Student: The target is a peptidase M41 domain-containing protein from Actinomycetes.

Target sequence: MTDRIRACAEHEAGHAVVARALGYHVHTIHVGQDGSGYTAWDYSRAPHDHRAAITAAGDVAARTLGTTPYLDLACDDLARFEADHGLEALWSANRLAERLLTLHKTAVFRLASRLTEHRTLTFP

Starting nanobody, numbered sequentially along the chain: EVQLVESGGGLVQAGGSLRLSCVASGIIDELKFIAWYRQPPGNERDWVATIRNTKISYADSVKGRFTVSRDNAKNTLYLQMNSLEPEDTATYYCWDYRRNIWGQGTLVTVSS

Structure prediction before any mutation:
Amino acid sequence: MTDRIRACAEHEAGHAVVARALGYHVHTIHVGQDGSGYTAWDYSRAPHDHRAAITAAGDVAARTLGTTPYLDLACDDLARFEADHGLEALWSANRLAERLLTLHKTAVFRLASRLTEHRTLTFP
Amino acid sequence: EVQLVESGGGLVQAGGSLRLSCVASGIIDELKFIAWYRQPPGNERDWVATIRNTKISYADSVKGRFTVSRDNAKNTLYLQMNSLEPEDTATYYCWDYRRNIWGQGTLVTVSS
Repeated sequence: MTDRIRACAEHEAGHAVVARALGYHVHTIHVGQDGSGYTAWDYSRAPHDHRAAITAAGDVAARTLGTTPYLDLACDDLARFEADHGLEALWSANRLAERLLTLHKTAVFRLASRLTEHRTLTFP
Repeated sequence: EVQLVESGGGLVQAGGSLRLSCVASGIIDELKFIAWYRQPPGNERDWVATIRNTKISYADSVKGRFTVSRDNAKNTLYLQMNSLEPEDTATYYCWDYRRNIWGQGTLVTVSS
């Protein structure tokens, strides 16, 4: 079952796991029926380099831990990343996200599986 | 397996020009997001330029001097570097963002 929902779940789990690893609370993770999604976390409390790494983390999770057939999902994050952080920040953000995702690989897979099944997870 | 190989580096006098190549093995239609980075001696890698689909972006430090172009028939991305200065001395790398792979690099030395 490699489909849009699983790919989006892996992508959103990437955001959430990196945010948590950097010390931020994740409030909600959502994967829609159309393969859309979001991860809501304490963005306003984070410095620029943490925001950039967390923003990059979805695509990094998809590339390194998941499948690649849904690369269109990755393009949306790239446009947002460029607008919010600039391409000069892309490599350093990718490096930090990849280090944290590799360290927390099991958490990404577990969270992606829960998201695929439940579509929305909320955390008090 | 996709591999990236940079070439075209060398020694050049300040004010000179050099053209780097990044040749990709594999499926050409998947070269949608490739970036040039450079690593000056003793420093971290710095972003130089990116081609994403048809959009090309440059770091402020190279705008007007460096030009990215592409030859899809040869699976090759080029970096034309003009008006070179000693500060451009670095090992130059290409990076395939989607596959997270790097070339081995090509050294550019700009003498004063």

Tutor: Every structure and binding outcome here is a computed prediction, not a measurement.

Student: The first mutant is R52A, in the binder's CDR2. R52 lies against target L78 and forms a salt bridge with target E82. What happens?

Tutor: Predicted affinity decreases sharply, and no reliable binding pose emerges. Alanine is probably too small to cover this patch of helix.

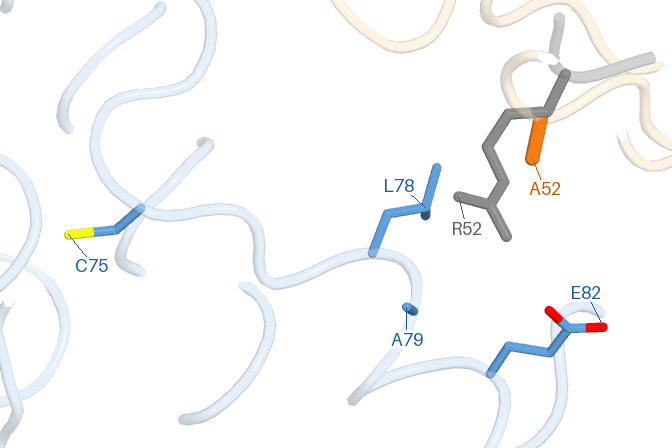
R52A near target L78 and E82, with the old side chain gray, the new one orange and target residues blue. Throughout, dashed lines are the polar contacts of just the one model drawn; only those that persist from model to model count as bonds in the text.

Student: What about R52K, which keeps a positive charge beside L78 and E82?

Tutor: It is also expected to hurt badly, and the binder's placement is uncertain. Charge alone seems insufficient; arginine's broad, flat end may provide packing that lysine cannot.

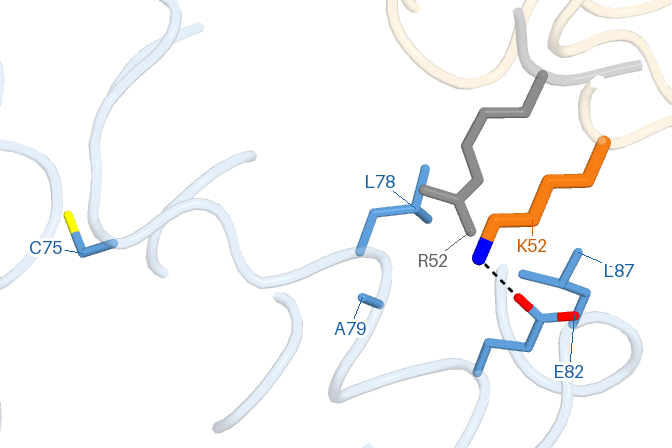
R52K with target L78, A79 and E82.

Student: K55, also in CDR2, forms its own salt bridge with target E82. How does K55R fare?

Tutor: Predicted affinity is essentially unchanged. Arginine keeps the salt bridge, so either basic residue appears to serve. The parent sequence retains lysine.

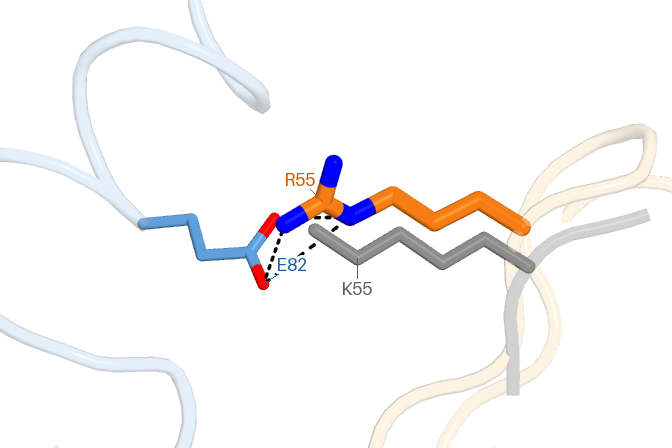
K55R with target E82.

Student: In CDR3, Y97 hydrogen-bonds to target D59, makes a backbone hydrogen bond to R63, and packs against both, plus L78 and L90. What does Y97W do?

Tutor: It brings a large decrease in predicted affinity, with no dependable model of the complex. The larger ring may not fit among so many neighbors, and it lacks tyrosine's hydroxyl.

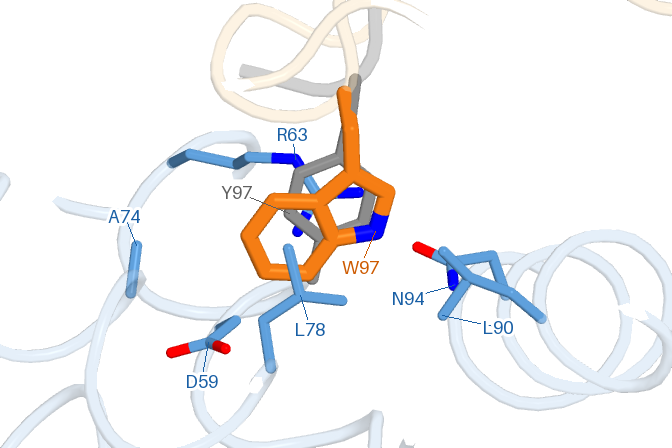
Y97W among target D59, R63, L78 and L90.

Student: R99, in the same loop, makes no lasting contact with the target. What about R99F?

Tutor: It is expected to make little difference. Phenylalanine finds no consistent partner either, so its hydrophobic surface apparently goes unused.

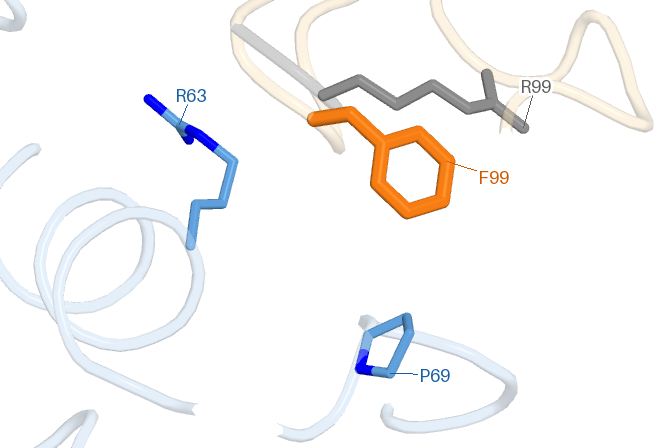
R99F near target R63 and P69.

Student: Binder R98 rests against target L71. What if R98G removes that side chain?

Tutor: Predicted affinity holds about level. Glycine only grazes target R63, which suggests that arginine's contact with L71 contributes little.

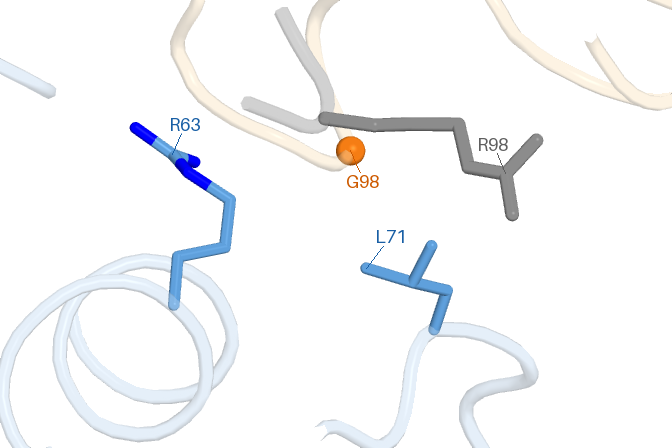
R98G near target R63 and L71.

Student: Y97L puts leucine where tyrosine meets target D59, R63, L78 and L90. What follows?

Tutor: Predicted affinity decreases steeply, and the binder has no well-defined pose. Leucine is hydrophobic, but it cannot hydrogen-bond to D59 through its side chain and probably fills the space differently.

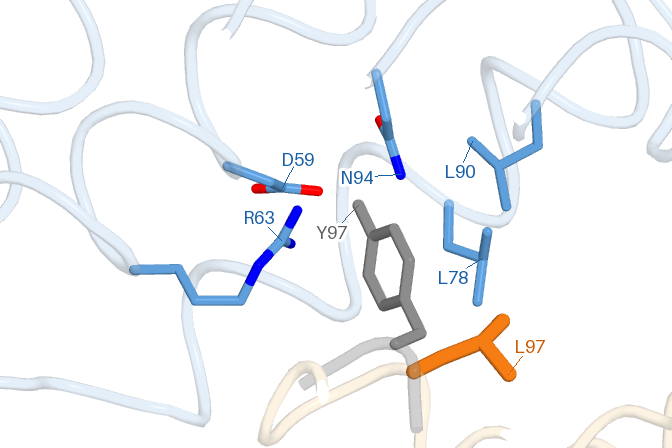
Y97L among target D59, R63, L78 and L90.

Student: And R99Y, where the arginine has no regular target partner?

Tutor: There is no appreciable change in predicted affinity. Tyrosine reaches target P69, and binder R98 now meets target Y70, but these contacts seem too peripheral to matter. The substitution is not kept.

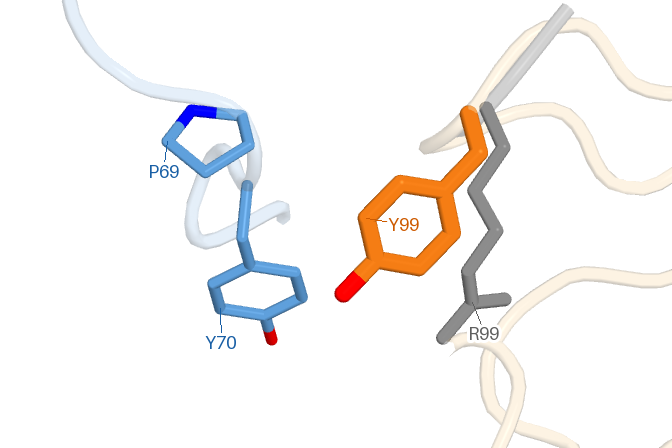
R99Y with target P69 and Y70.

Student: R98K replaces the arginine on target L71 with another basic residue. What is the result?

Tutor: It is expected neither to help nor to hurt. Lysine just brushes target R63 and L71. As with glycine, giving up arginine's packing seems to cost little.

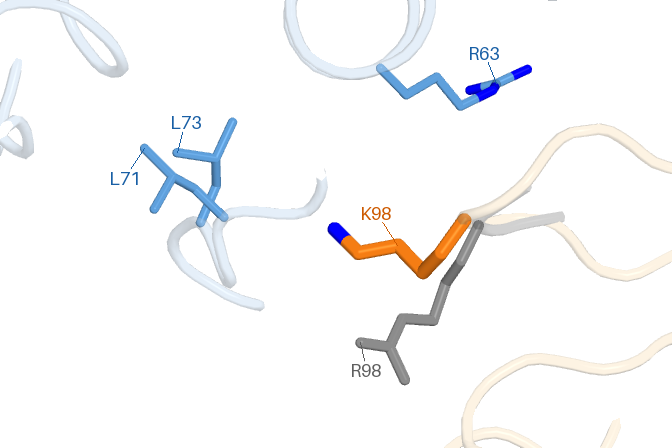
R98K near target R63 and L71.

Student: How about Y97V, at the tyrosine that hydrogen-bonds to target D59 and packs with R63, L78 and L90?

Tutor: This substitution is expected to hurt severely, again without a trustworthy pose. Short, branched valine probably cannot span the distance between the leucines and the aspartate.

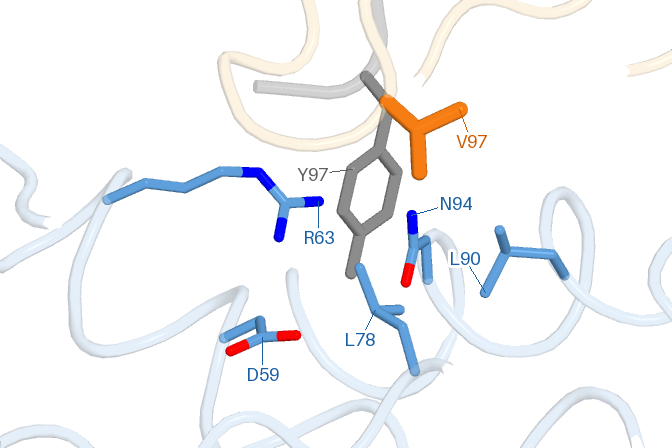
Y97V among target D59, R63, L78 and L90.

Student: R98W puts tryptophan in place of the arginine touching target L71. How does it compare?

Tutor: Predicted affinity increases. Tryptophan keeps L71 and adds packing against target D59, Y70, D76 and L78. Its broad ring probably covers surface that arginine, lysine and glycine leave open. This mutant becomes the parent sequence.

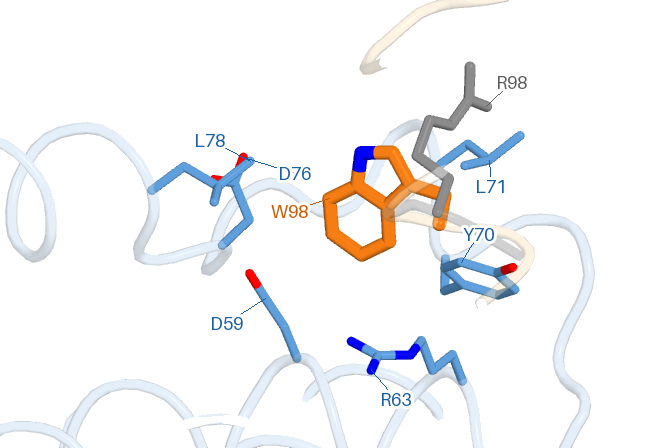
R98W with target D59, Y70, L71, D76 and L78.

Student: In that parent sequence, S57 of CDR2 only lightly touches target E82 and L87. What does S57G do?

Tutor: Predicted affinity decreases, so serine stays. Glycine makes no lasting target contact. Those light touches may matter, or glycine's flexibility may loosen the strand that follows the binder's E82-facing residues.

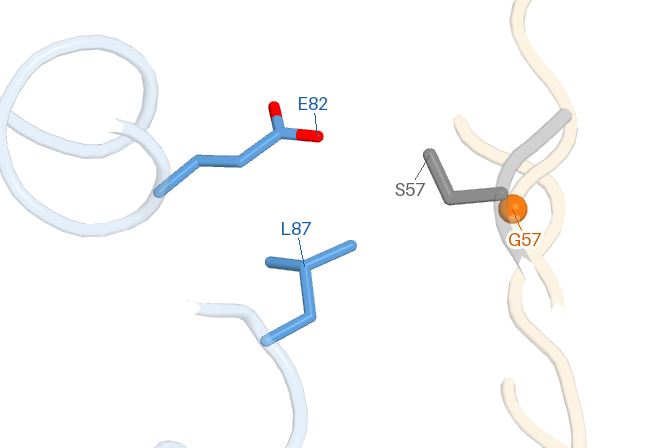
S57G near target E82 and L87.

Student: R99 still has no stable contact with the target. What about R99M, now beside W98?

Tutor: It is expected to hurt considerably. Methionine makes no stable contact either. Elsewhere, binder Y97 loses its packing on target L78, while binder Y37 gains a hydrogen bond to the backbone of target W91. CDR3 may shift, but the contacts do not clearly explain so large a decrease.

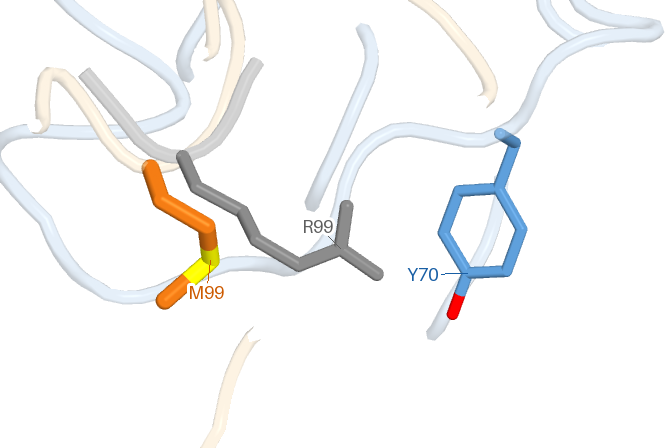
R99M near target Y70.

Student: R52W swaps the arginine that packs on target L78 and pairs with E82 for an aromatic residue. What is predicted?

Tutor: The substitution is expected to help, and it joins R98W in the parent sequence. The salt bridge is gone, but tryptophan lies across target L78, A79 and E82, and binder Y37 gains the hydrogen bond to W91's backbone. Together with alanine and lysine, this suggests that position 52 needs a broad, flat side chain more than a charge. Binder K55 still pairs with E82.

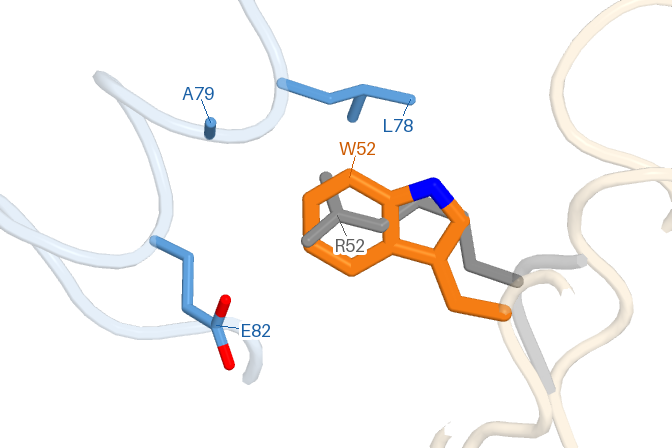
R52W with target L78, A79 and E82.

Student: F33, in CDR1, now packs against target L78, L87 and L90. What happens when F33Y adds a hydroxyl?

Tutor: Predicted affinity decreases greatly. Tyrosine touches target C75 and L78 but loses L87 and L90. Binder S57 gains a hydrogen bond to E82, while Y37 loses its bond to W91. A polar hydroxyl probably sits poorly among the leucines and displaces the ring.

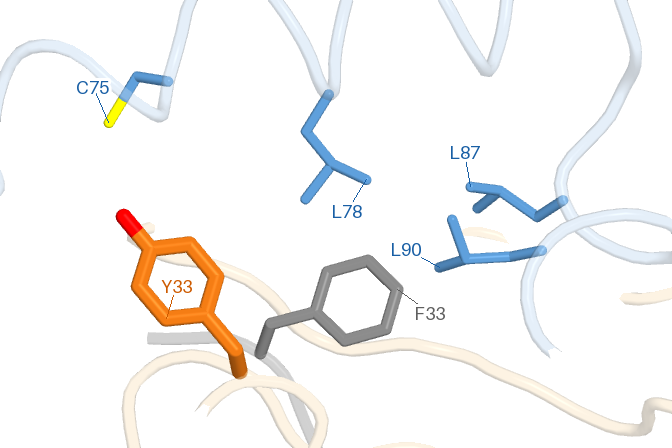
F33Y with target C75, L78, L87 and L90.

Student: Y97F removes a hydroxyl instead. Here Y97 hydrogen-bonds to target D59, packs on D59, L78 and L90, and makes a backbone hydrogen bond to R63. How does it fare?

Tutor: The decrease in predicted affinity is large. Phenylalanine keeps the backbone bond and both leucines but loses all contact with D59. Binder F33 also trades target L90 for L71 and C75, and W52 picks up L87. The hydroxyl's bond to D59 probably anchors the binder, which fits the losses with tryptophan, leucine and valine too.

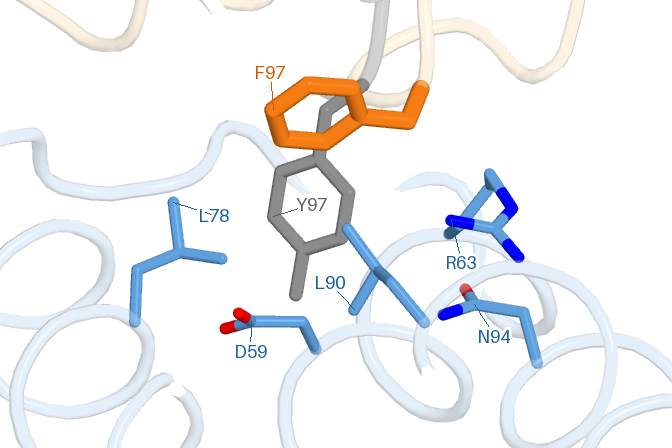
Y97F among target D59, R63, L78 and L90.

Student: W95, at the base of CDR3, packs against target L90, W91 and N94. What about W95M?

Tutor: It is expected to hurt heavily, and no convincing pose is found. Slim, flexible methionine probably cannot replace a rigid ring spread over three residues of the helix.

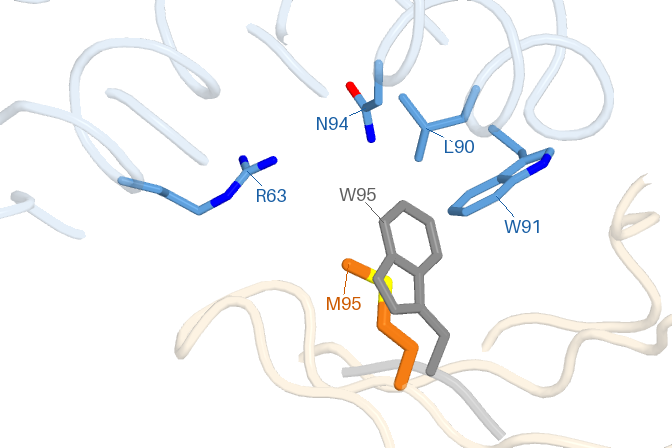
W95M with target L90, W91 and N94.

Student: Which design is best overall?

Tutor: The one carrying R98W and R52W. Its predicted affinity is far higher than that of the starting nanobody, though its modelled interface is only moderately confident.

Final sequence: EVQLVESGGGLVQAGGSLRLSCVASGIIDELKFIAWYRQPPGNERDWVATIWNTKISYADSVKGRFTVSRDNAKNTLYLQMNSLEPEDTATYYCWDYWRNIWGQGTLVTVSS

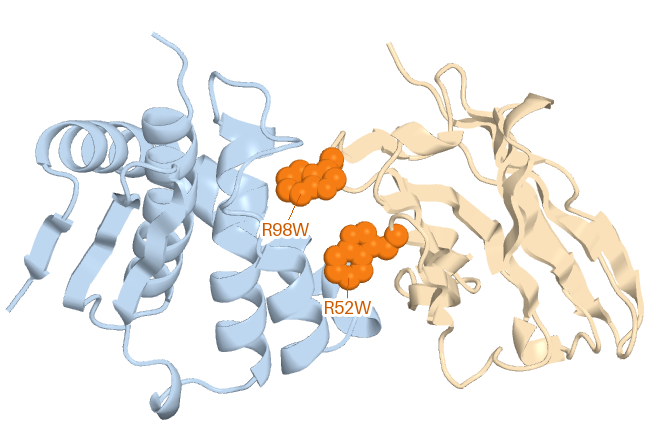
The final complex, with the target pale blue, the binder pale orange and the side chains that differ from the start as orange spheres.

Student: So what does this target want from a binder?

Tutor: The predictions favor aromatic side chains over a largely helical, leucine-rich surface. Binder position 33 prefers phenylalanine against target L78, L87 and L90, and position 95 prefers tryptophan against L90, W91 and N94. Position 97 needs tyrosine, apparently because it both packs on the leucines and hydrogen-bonds to D59. Tryptophan does best at 52, over target L78, A79 and E82, and at 98, against D59, Y70 and L78. At 55, either lysine or arginine pairs with E82.

The framework also takes part in the model, although no mutant tests it: binder Y37 and W102 meet target W91, W47 covers L87 and E88, and E44 forms a salt bridge with R95.

The predictions argue against alanine or lysine at 52, a hydroxyl on the ring at 33, replacing Y97, glycine at 57, and methionine at 95 or 99. Aromatic residues at 99 bring no expected gain, so extra bulk seems to help only where it lies broadly against the target.